User: What surface does this minibinder cover on its target, a bacterial 5-formyltetrahydrofolate cyclo-ligase?

The target sequence is: MAQLFKEELRKEIKAKRKLINIDCQMLVENLMKTQEYKRAKNIMIFYPLKDEVNLLSLLKDKTKKFYLPKIDGENLLCCPYGEGDELCVSCFKTFEPVTEACDKNIVDFVIVPALCCDKNNYRLGYGGGFYDRFLKDFRGKKVVCLPEELIVETVYPEVHDVPVDLIITTSGQL

The starting binder is: MPLSEEELRELYEEFAKENGLEDIEKILKKAQKLFYKVMKEDSNMSFEEQEDFFINIVEMLFEQDLHRNQ

In silico complex, binder last:
């Protein structure tokens, strides 16, 4: 039941995202102002695909260490990454680091990709479940950055879904 | 059906021109190689999805080239 509603919402949101010009620089600026970001030392981000929020300018903040996810079976590994480092392409069409994975507990701040979020801090992802599994036992701060147009009434959260701690929009902290 | 090498070249050249980027044969060839490697695993993409995916690869490769030449 909820999966059918999620699939219909994914289709609707994918179409809507093509019409939105995302002010990614404003999202980065609003994120960097938060105390959660200022306290973070080891930040996992994602390499953006088309229509995803591009937060790669964060890599210019040399006071932080950055990491990208790498798919390993059904799970995400956490791998060091810096500007210009080599990437490979996964079978899921994501770009992945070629560095060795580290203990994910070193990461204290993760920026999670999402199609949309609701006002109860649940996100709707692309359907692979990788971040849901990663976040289940993750101890650091969980963050989504999205334009305000992608905040919806509900993403049809289920009991096992993990809400994020912080949603940053172009207007600021939600 | 995967986009042909010629169709990918046209996309690459248009992207490079629109973004004021130098046309670099090595980047095109590597982007094509990565594109077809994935298409062998998953051929269920629409033409628009294929174009978007290829452009993502091209963008990523230009970013690598930029920072490696610093």
């Amino acid at each position: 039941m909820a999966q059918l509603f999620k699939e219909e919402l994914r289709k609707e949101i994918k179409a809507k995202r093509k019409l939105i010009n995302i002010d990614c620089q404003m999202l980065v600026e609003n994120l960097m102002k938060t105390q959660e970001y200022k306290r973070a030392k080891n930040i996992m981000i994602f390499y953006p695909l088309k229509d995803e929020v591009n937060l790669l300018s964060l890599l210019k903040d040399k006071t932080k260490k950055f990491y990208l996810p790498k798919i390993d079976g059904e799970n995400l590994l956490c791998c060091p990454y810096g500007e210009g480092d080599e990437l490979c392409v996964s079978c899921f069409k994501t770009f992945e680091p070629v560095t060795e994975a580290c203990d994910k507990n070193i990461v204290d701040f993760v920026i999670v990709p999402a199609l949309c979020c609701d006002k109860n801090n649940y996100r709707l992802g692309y359907g692979g479940g990788f971040y849901d599994r990663f976040l289940k036992d993750f101890r650091g701060k969980k963050v989504v950055c999205l334009p305000e147009e992608l905040i919806v009434e509900t993403v049809y959260p289920e009991v096992h879904d993990v809400p994020v701690d912080l949603i940053i929009t172009t207007s600021g902290q939600l | 059906m995967p986009l042909s090498e010629e169709e990918l070249r046209e996309l690459y050249e248009e992207f490079a021109k629109e973004n004021g980027l130098e046309d670099i044969e090595k980047i095109l060839k590597k982007a094509q190689k990565l594109f077809y490697k994935v298409m062998k695993e998953d051929s269920n993409m629409s033409f628009e999805e294929q174009e978007d995916f290829f452009i993502n690869i091209v963008e990523m490769l230009f970013e690598q080239d930029l920072h490696r030449n610093q």

Model: It covers target strand residues Val89, Lys93 and Phe95, and loops around Tyr47, Lys50 and Glu83 to Leu87, mainly using its second and third helices. All structures and binding effects here are computed, not measured. Each candidate is compared with the parent sequence, meaning the best design so far.

User: Binder Lys37, in helix 2, has no steady target contact. What happens to binding with Lys37Glu?

Model: Predicted binding stays level, so the parent sequence stands. Glutamate finds no partner either, which probably explains why reversing the charge matters little.

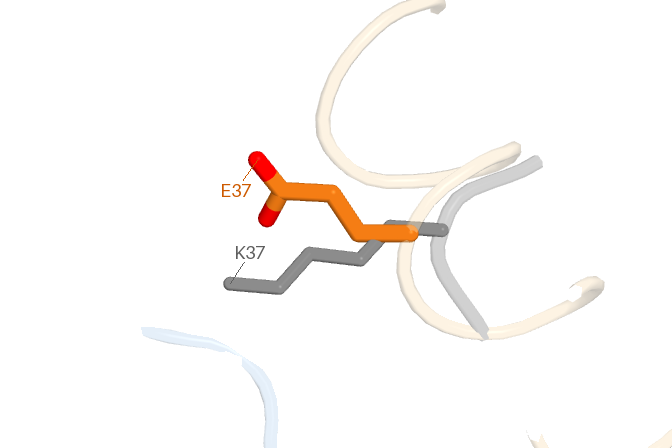
Lys37Glu, with no target residue near enough to draw; close-ups show old side chains in gray, new ones in orange and target residues in blue. These views use one predicted model apiece and draw its polar contacts as dashes; some don't hold up in repeat predictions, and the text doesn't count them.

User: Binder Glu63, in helix 3, grazes target Tyr47. Does Glu63Arg make the association less stable?

Model: No, it is predicted to become more stable, and this becomes the parent sequence. Arginine hydrogen-bonds to Tyr47 and rests against target Leu56, likely helped by its longer reach. Binder His67 also gains a hydrogen bond to the backbone of target Glu83.

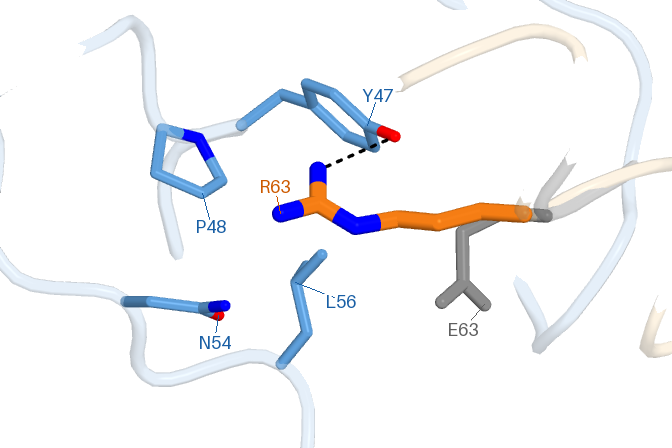
Glu63Arg with target Tyr47, Pro48, Asn54 and Leu56.

User: Binder Gln64, in helix 3, hydrogen-bonds to the backbone of target Asp85. Does Gln64Ile improve recognition?

Model: No, predicted recognition is unaffected, and Gln64 stays. Isoleucine only brushes the target loop from Gly84 to Leu87, suggesting the hydrogen bond is dispensable.

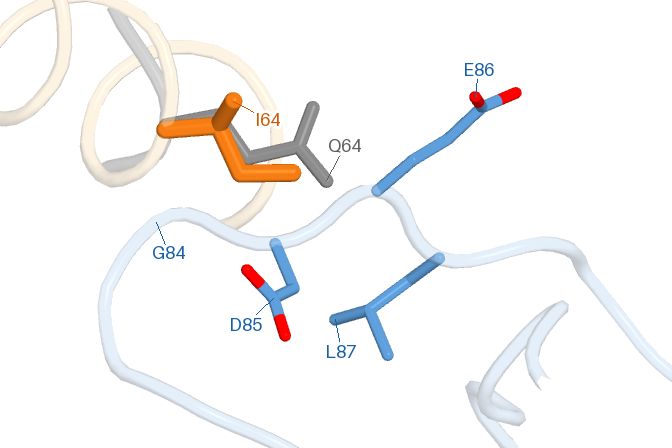
Gln64Ile with target Gly84, Asp85, Glu86 and Leu87.

User: Binder Arg63 engages target Tyr47 and Leu56. Does Arg63Asp give better affinity than the parent sequence has?

Model: No, predicted affinity is poorer, so arginine stays. Aspartate scarcely meets Tyr47 and seems too short for Leu56. Elsewhere, binder Glu48 loses a salt bridge to target Lys18, and binder Asp42 loses packing against target Lys93.

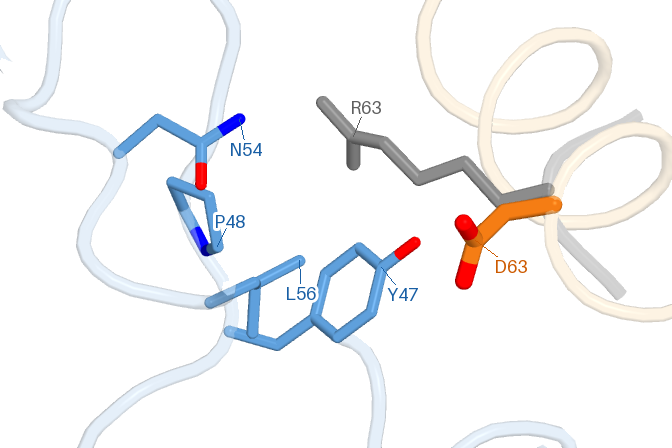
Arg63Asp with target Tyr47, Pro48, Asn54 and Leu56.

User: Binder Phe53, in helix 3, lies against target Val89 and Lys93. What happens with Phe53Asp?

Model: Binding is predicted to deteriorate, and the change is dropped. Aspartate forms a salt bridge with Lys93 but loses Val89. The charge pair apparently cannot replace the ring's nonpolar contact.

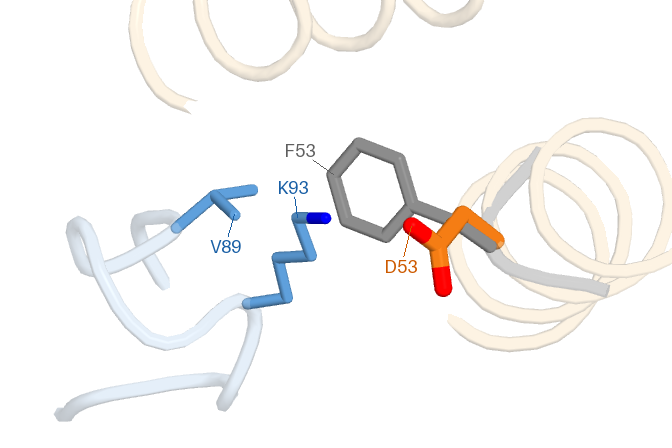
Phe53Asp with target Val89 and Lys93.

User: Binder Asn56, in helix 3, touches target Leu49 and Phe95 and hydrogen-bonds to the backbone of Lys50. Does Asn56Phe destabilize the association?

Model: Yes, the modelled association is far less stable, so asparagine stays. Phenylalanine still touches Leu49 and Phe95 but cannot make the hydrogen bond. Its bulk may also shift the binder, since the Glu48 salt bridge and Asp42 packing disappear.

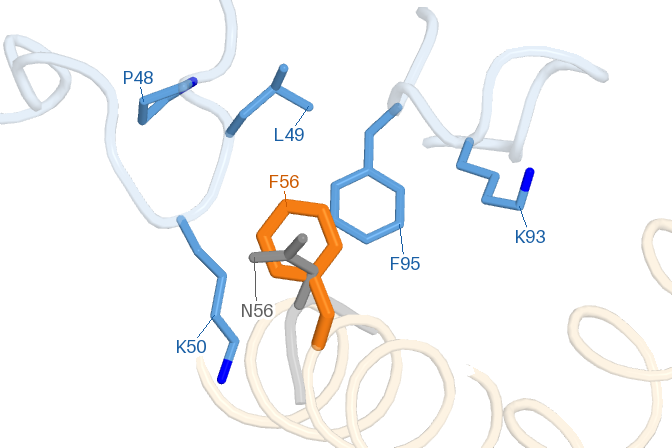
Asn56Phe with target Pro48, Leu49, Lys50, Lys93 and Phe95.

User: Binder Glu48, in helix 3, forms a salt bridge with target Lys18. Does Glu48Arg improve recognition?

Model: No, predicted recognition worsens, and Glu48 stays. Arginine makes no lasting contact, presumably because a positive side chain cannot pair with lysine.

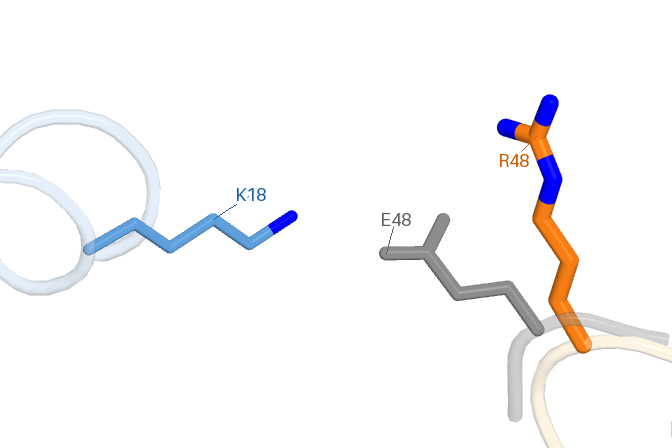
Glu48Arg with target Lys18.

User: Binder Arg63 hydrogen-bonds to target Tyr47 and touches Leu56. Does Arg63Tyr give better affinity?

Model: No, predicted affinity is about equal, so Arg63 remains. Tyrosine lies against both residues, suggesting that reaching them matters more than positive charge. Binder Gln64 shifts its backbone hydrogen bond from target Asp85 to Leu87, while binder His67 loses its bond to Glu83.

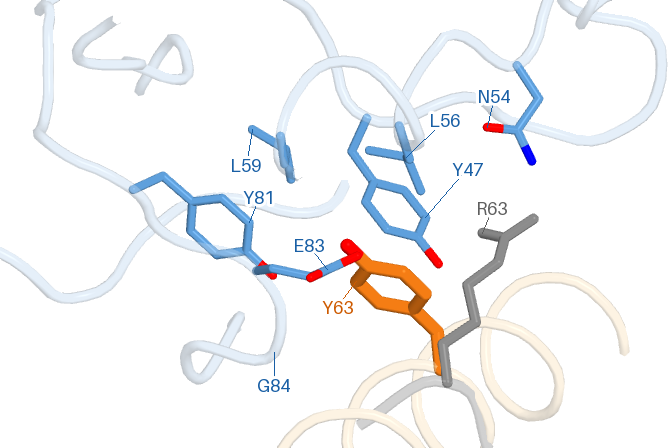
Arg63Tyr with nearby target residues, including Tyr47, Asn54 and Leu56.

User: Binder Glu41, in helix 2, just brushes target Cys91. What happens with Glu41Arg?

Model: Binding probably stays level in the prediction, and the parent sequence stands. Arginine only skims target Val89 and Ser90, so the position seems peripheral. Binder Leu34 loses contact with Val89 at no evident cost.

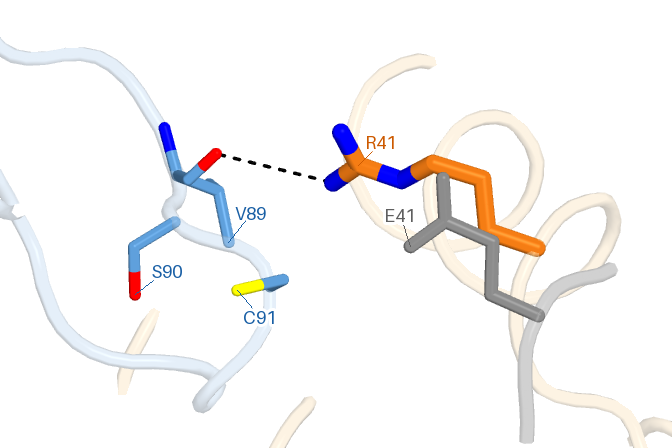
Glu41Arg with target Val89, Ser90 and Cys91.

User: Binder His67, in helix 3, touches target Glu83 and Gly84 and hydrogen-bonds to the Glu83 backbone. Does His67Lys make the association less stable?

Model: No, computed stability is about the same, and the change is not kept. Lysine touches both residues and trades the hydrogen bond for a salt bridge with Glu83, perhaps an even exchange. Binder Leu34 again leaves target Val89.

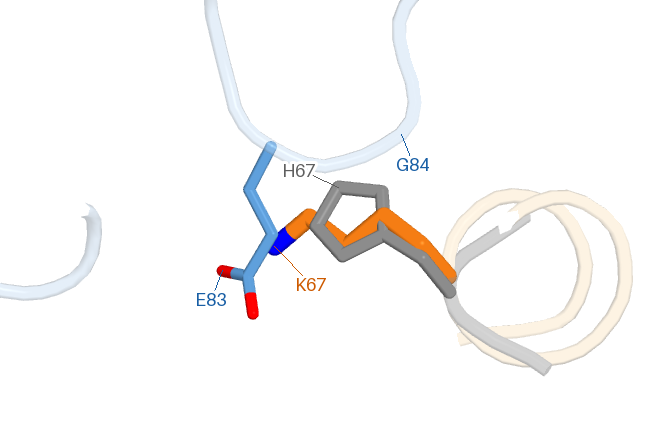
His67Lys with target Glu83 and Gly84.

User: Binder Met60, in helix 3, nestles against target Tyr47, Leu87 and Phe95. Does Met60Ile improve recognition?

Model: No, predicted recognition is far worse, so methionine stays. The binder cannot be placed reliably, leaving the new contacts unknown. Possibly the shorter, branched isoleucine cannot fit where flexible methionine does.

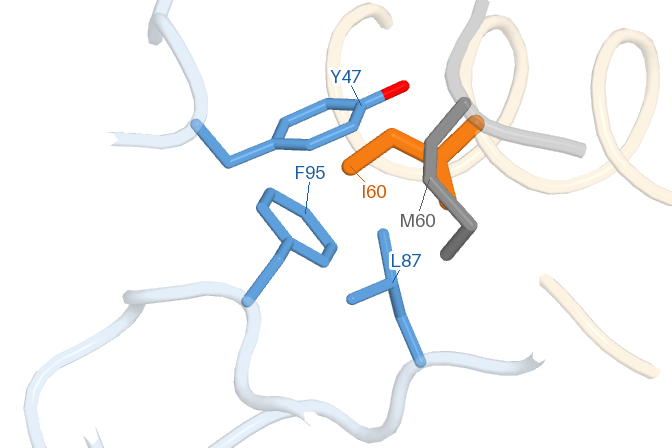
Met60Ile with target Tyr47, Leu87 and Phe95.

User: Binder Asp52, in helix 3, leans on target Lys50 and forms a salt bridge with it. Does Asp52Glu give better affinity?

Model: No, predicted affinity is poorer, and Asp52 stays. Glutamate loses Lys50 and sits near the target's negative Asp51. The extra length seems to turn attraction into repulsion.

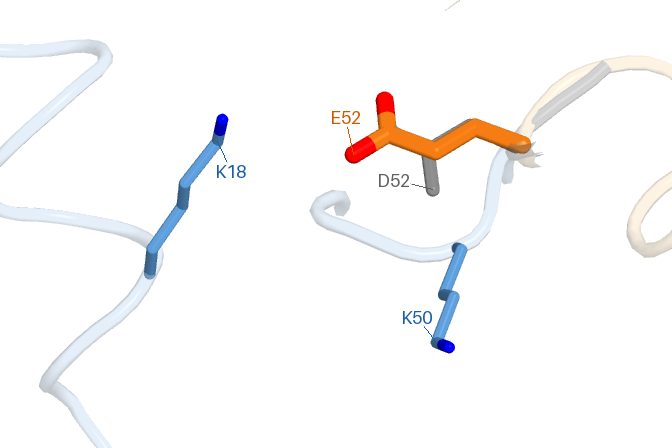
Asp52Glu with target Lys18 and Lys50.

User: Binder Phe53 spans target Val89 and Lys93. What happens with Phe53Met?

Model: Binding is expected to deteriorate, so phenylalanine stays. Methionine keeps Lys93 but, like aspartate, misses Val89, as binder Leu34 now does too. A broad ring may be needed to cover both target residues.

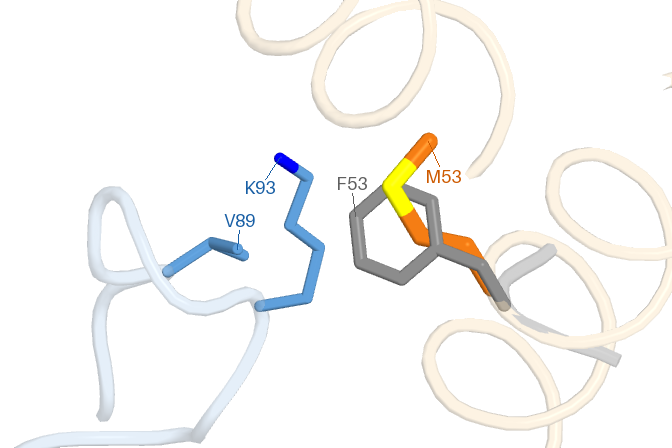
Phe53Met with target Val89 and Lys93.

User: Binder Glu48 pairs with target Lys18. Does Glu48Tyr make the association less stable?

Model: Yes, far less stable in the prediction, and the change is discarded. Tyrosine holds no steady contact. Both replacements lose the salt bridge, which points to a need for negative charge, though the contacts don't explain why tyrosine fares worse than arginine.

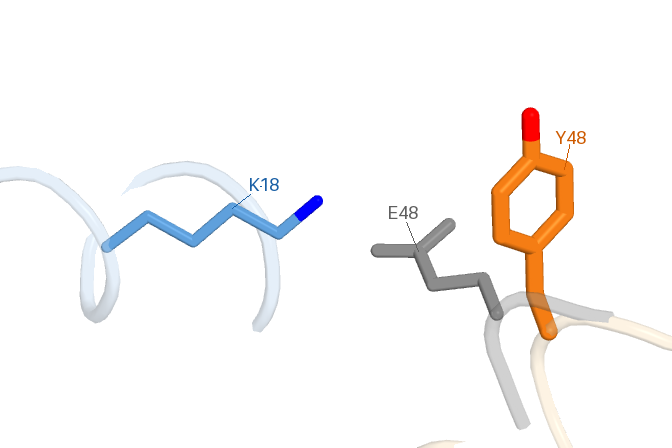
Glu48Tyr with target Lys18.

User: Binder Glu59, in helix 3, has no lasting target contact. Does Glu59Met improve recognition?

Model: Yes, predicted recognition improves, making this the parent sequence. Methionine settles against target Lys50, as does binder Ile55, and binder Arg63 gains a hydrogen bond to the backbone of target Pro48. Lysine's hydrocarbon stem probably suits these nonpolar neighbours.

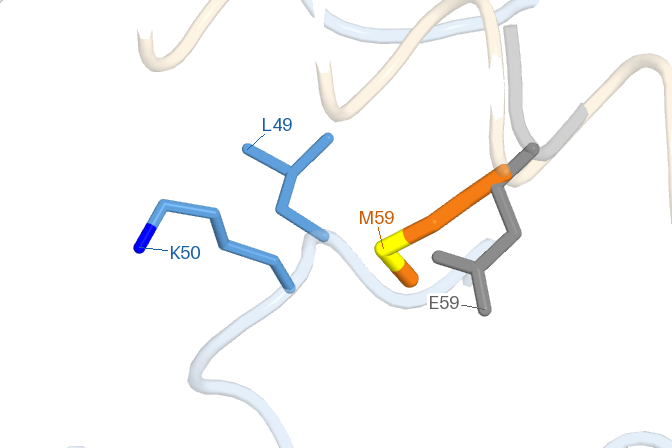
Glu59Met with target Leu49 and Lys50.

User: Binder Ser4, in a loop, has no steady target contact, while His67 touches target Glu83 and Gly84 and bonds to the Glu83 backbone. Do Ser4Thr and His67Ala together give better affinity?

Model: Yes, predicted affinity is better, and both enter the parent sequence. Thr4 makes no steady contact, and Ala67 touches only Glu83. Binder Arg68 now meets target Gly84 and hydrogen-bonds to its backbone. Alanine may make room for that, but neither change can be credited alone.

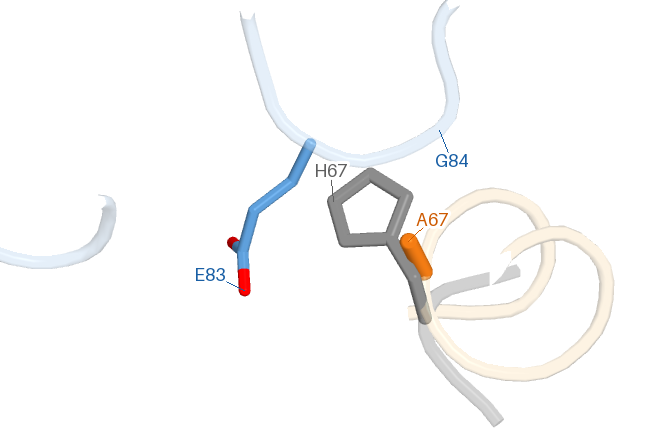
His67Ala with target Glu83 and Gly84.

User: Binder Phe62, in helix 3, makes no steady target contact. What happens with Phe62Tyr?

Model: Predicted binding stays level, and Phe62 remains. Tyrosine doesn't engage the target either, so its hydroxyl likely has little to offer.

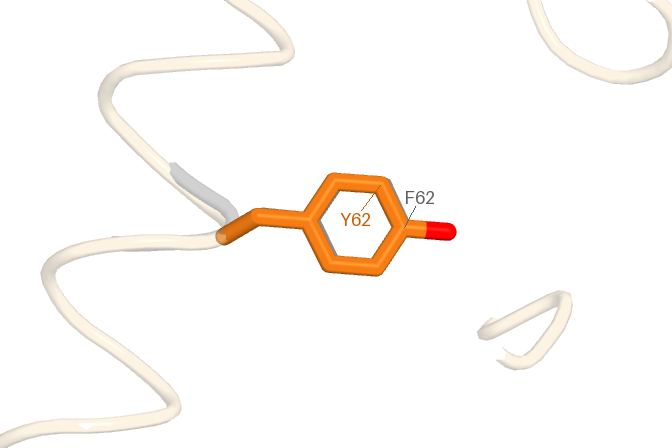
Phe62Tyr, with no target residue near enough to draw.

User: Binder Ile55, in helix 3, rests on target Lys50. Does Ile55Thr make the association less stable?

Model: Yes, it is predicted to be far less stable, so isoleucine stays. Threonine still touches Lys50, so the contacts alone don't explain the loss. A smaller, more polar side chain may cover the lysine stem poorly or weaken the helix.

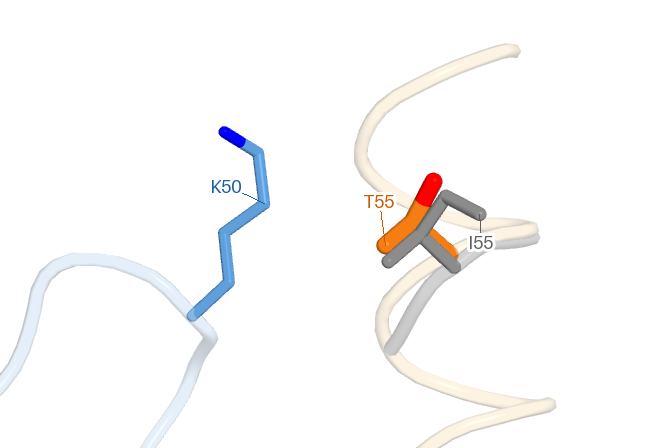
Ile55Thr with target Lys50.

User: Which design is best overall?

Model: The one carrying Ser4Thr, Glu59Met, Glu63Arg and His67Ala. It is predicted to bind far better than the starting binder, with a confidently modelled interface.

Its sequence is: MPLTEEELRELYEEFAKENGLEDIEKILKKAQKLFYKVMKEDSNMSFEEQEDFFINIVMMLFRQDLARNQ

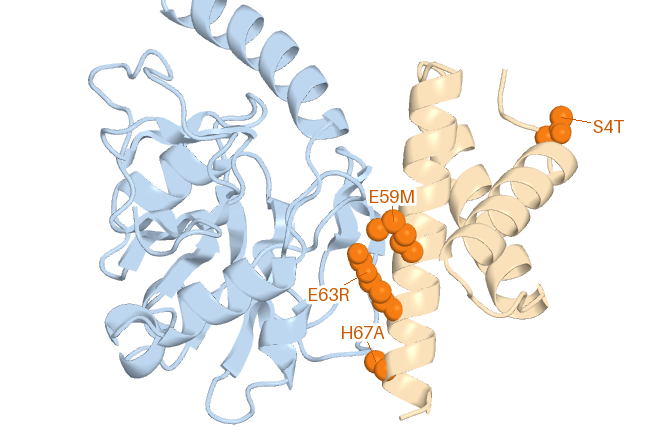
The final complex, with the target in pale blue, the binder in pale orange and side chains that differ from the start as orange spheres.

User: What does this target want from a binder?

Model: The predictions favor a closely fitted helix 3. That means flexible Met60 against target Tyr47, Leu87 and Phe95, and aromatic Phe53 across target Val89 and Lys93. Around target Lys50, they favor binder Asp52 for the charge, Asn56 for the backbone, and nonpolar Ile55 and Met59 alongside. Binder position 48 suits a glutamate facing target Lys18, and position 63 a long side chain, arginine or tyrosine, reaching target Leu56.

They disfavor acidic residues at binder position 63, losing the charge at 48 or the ring at 53, and a bulky ring at 56. Even the modest changes Met60Ile, Asp52Glu and Ile55Thr are best avoided. Binder positions 37, 41, 62, 64 and 67 appear more forgiving, at least of the changes tried.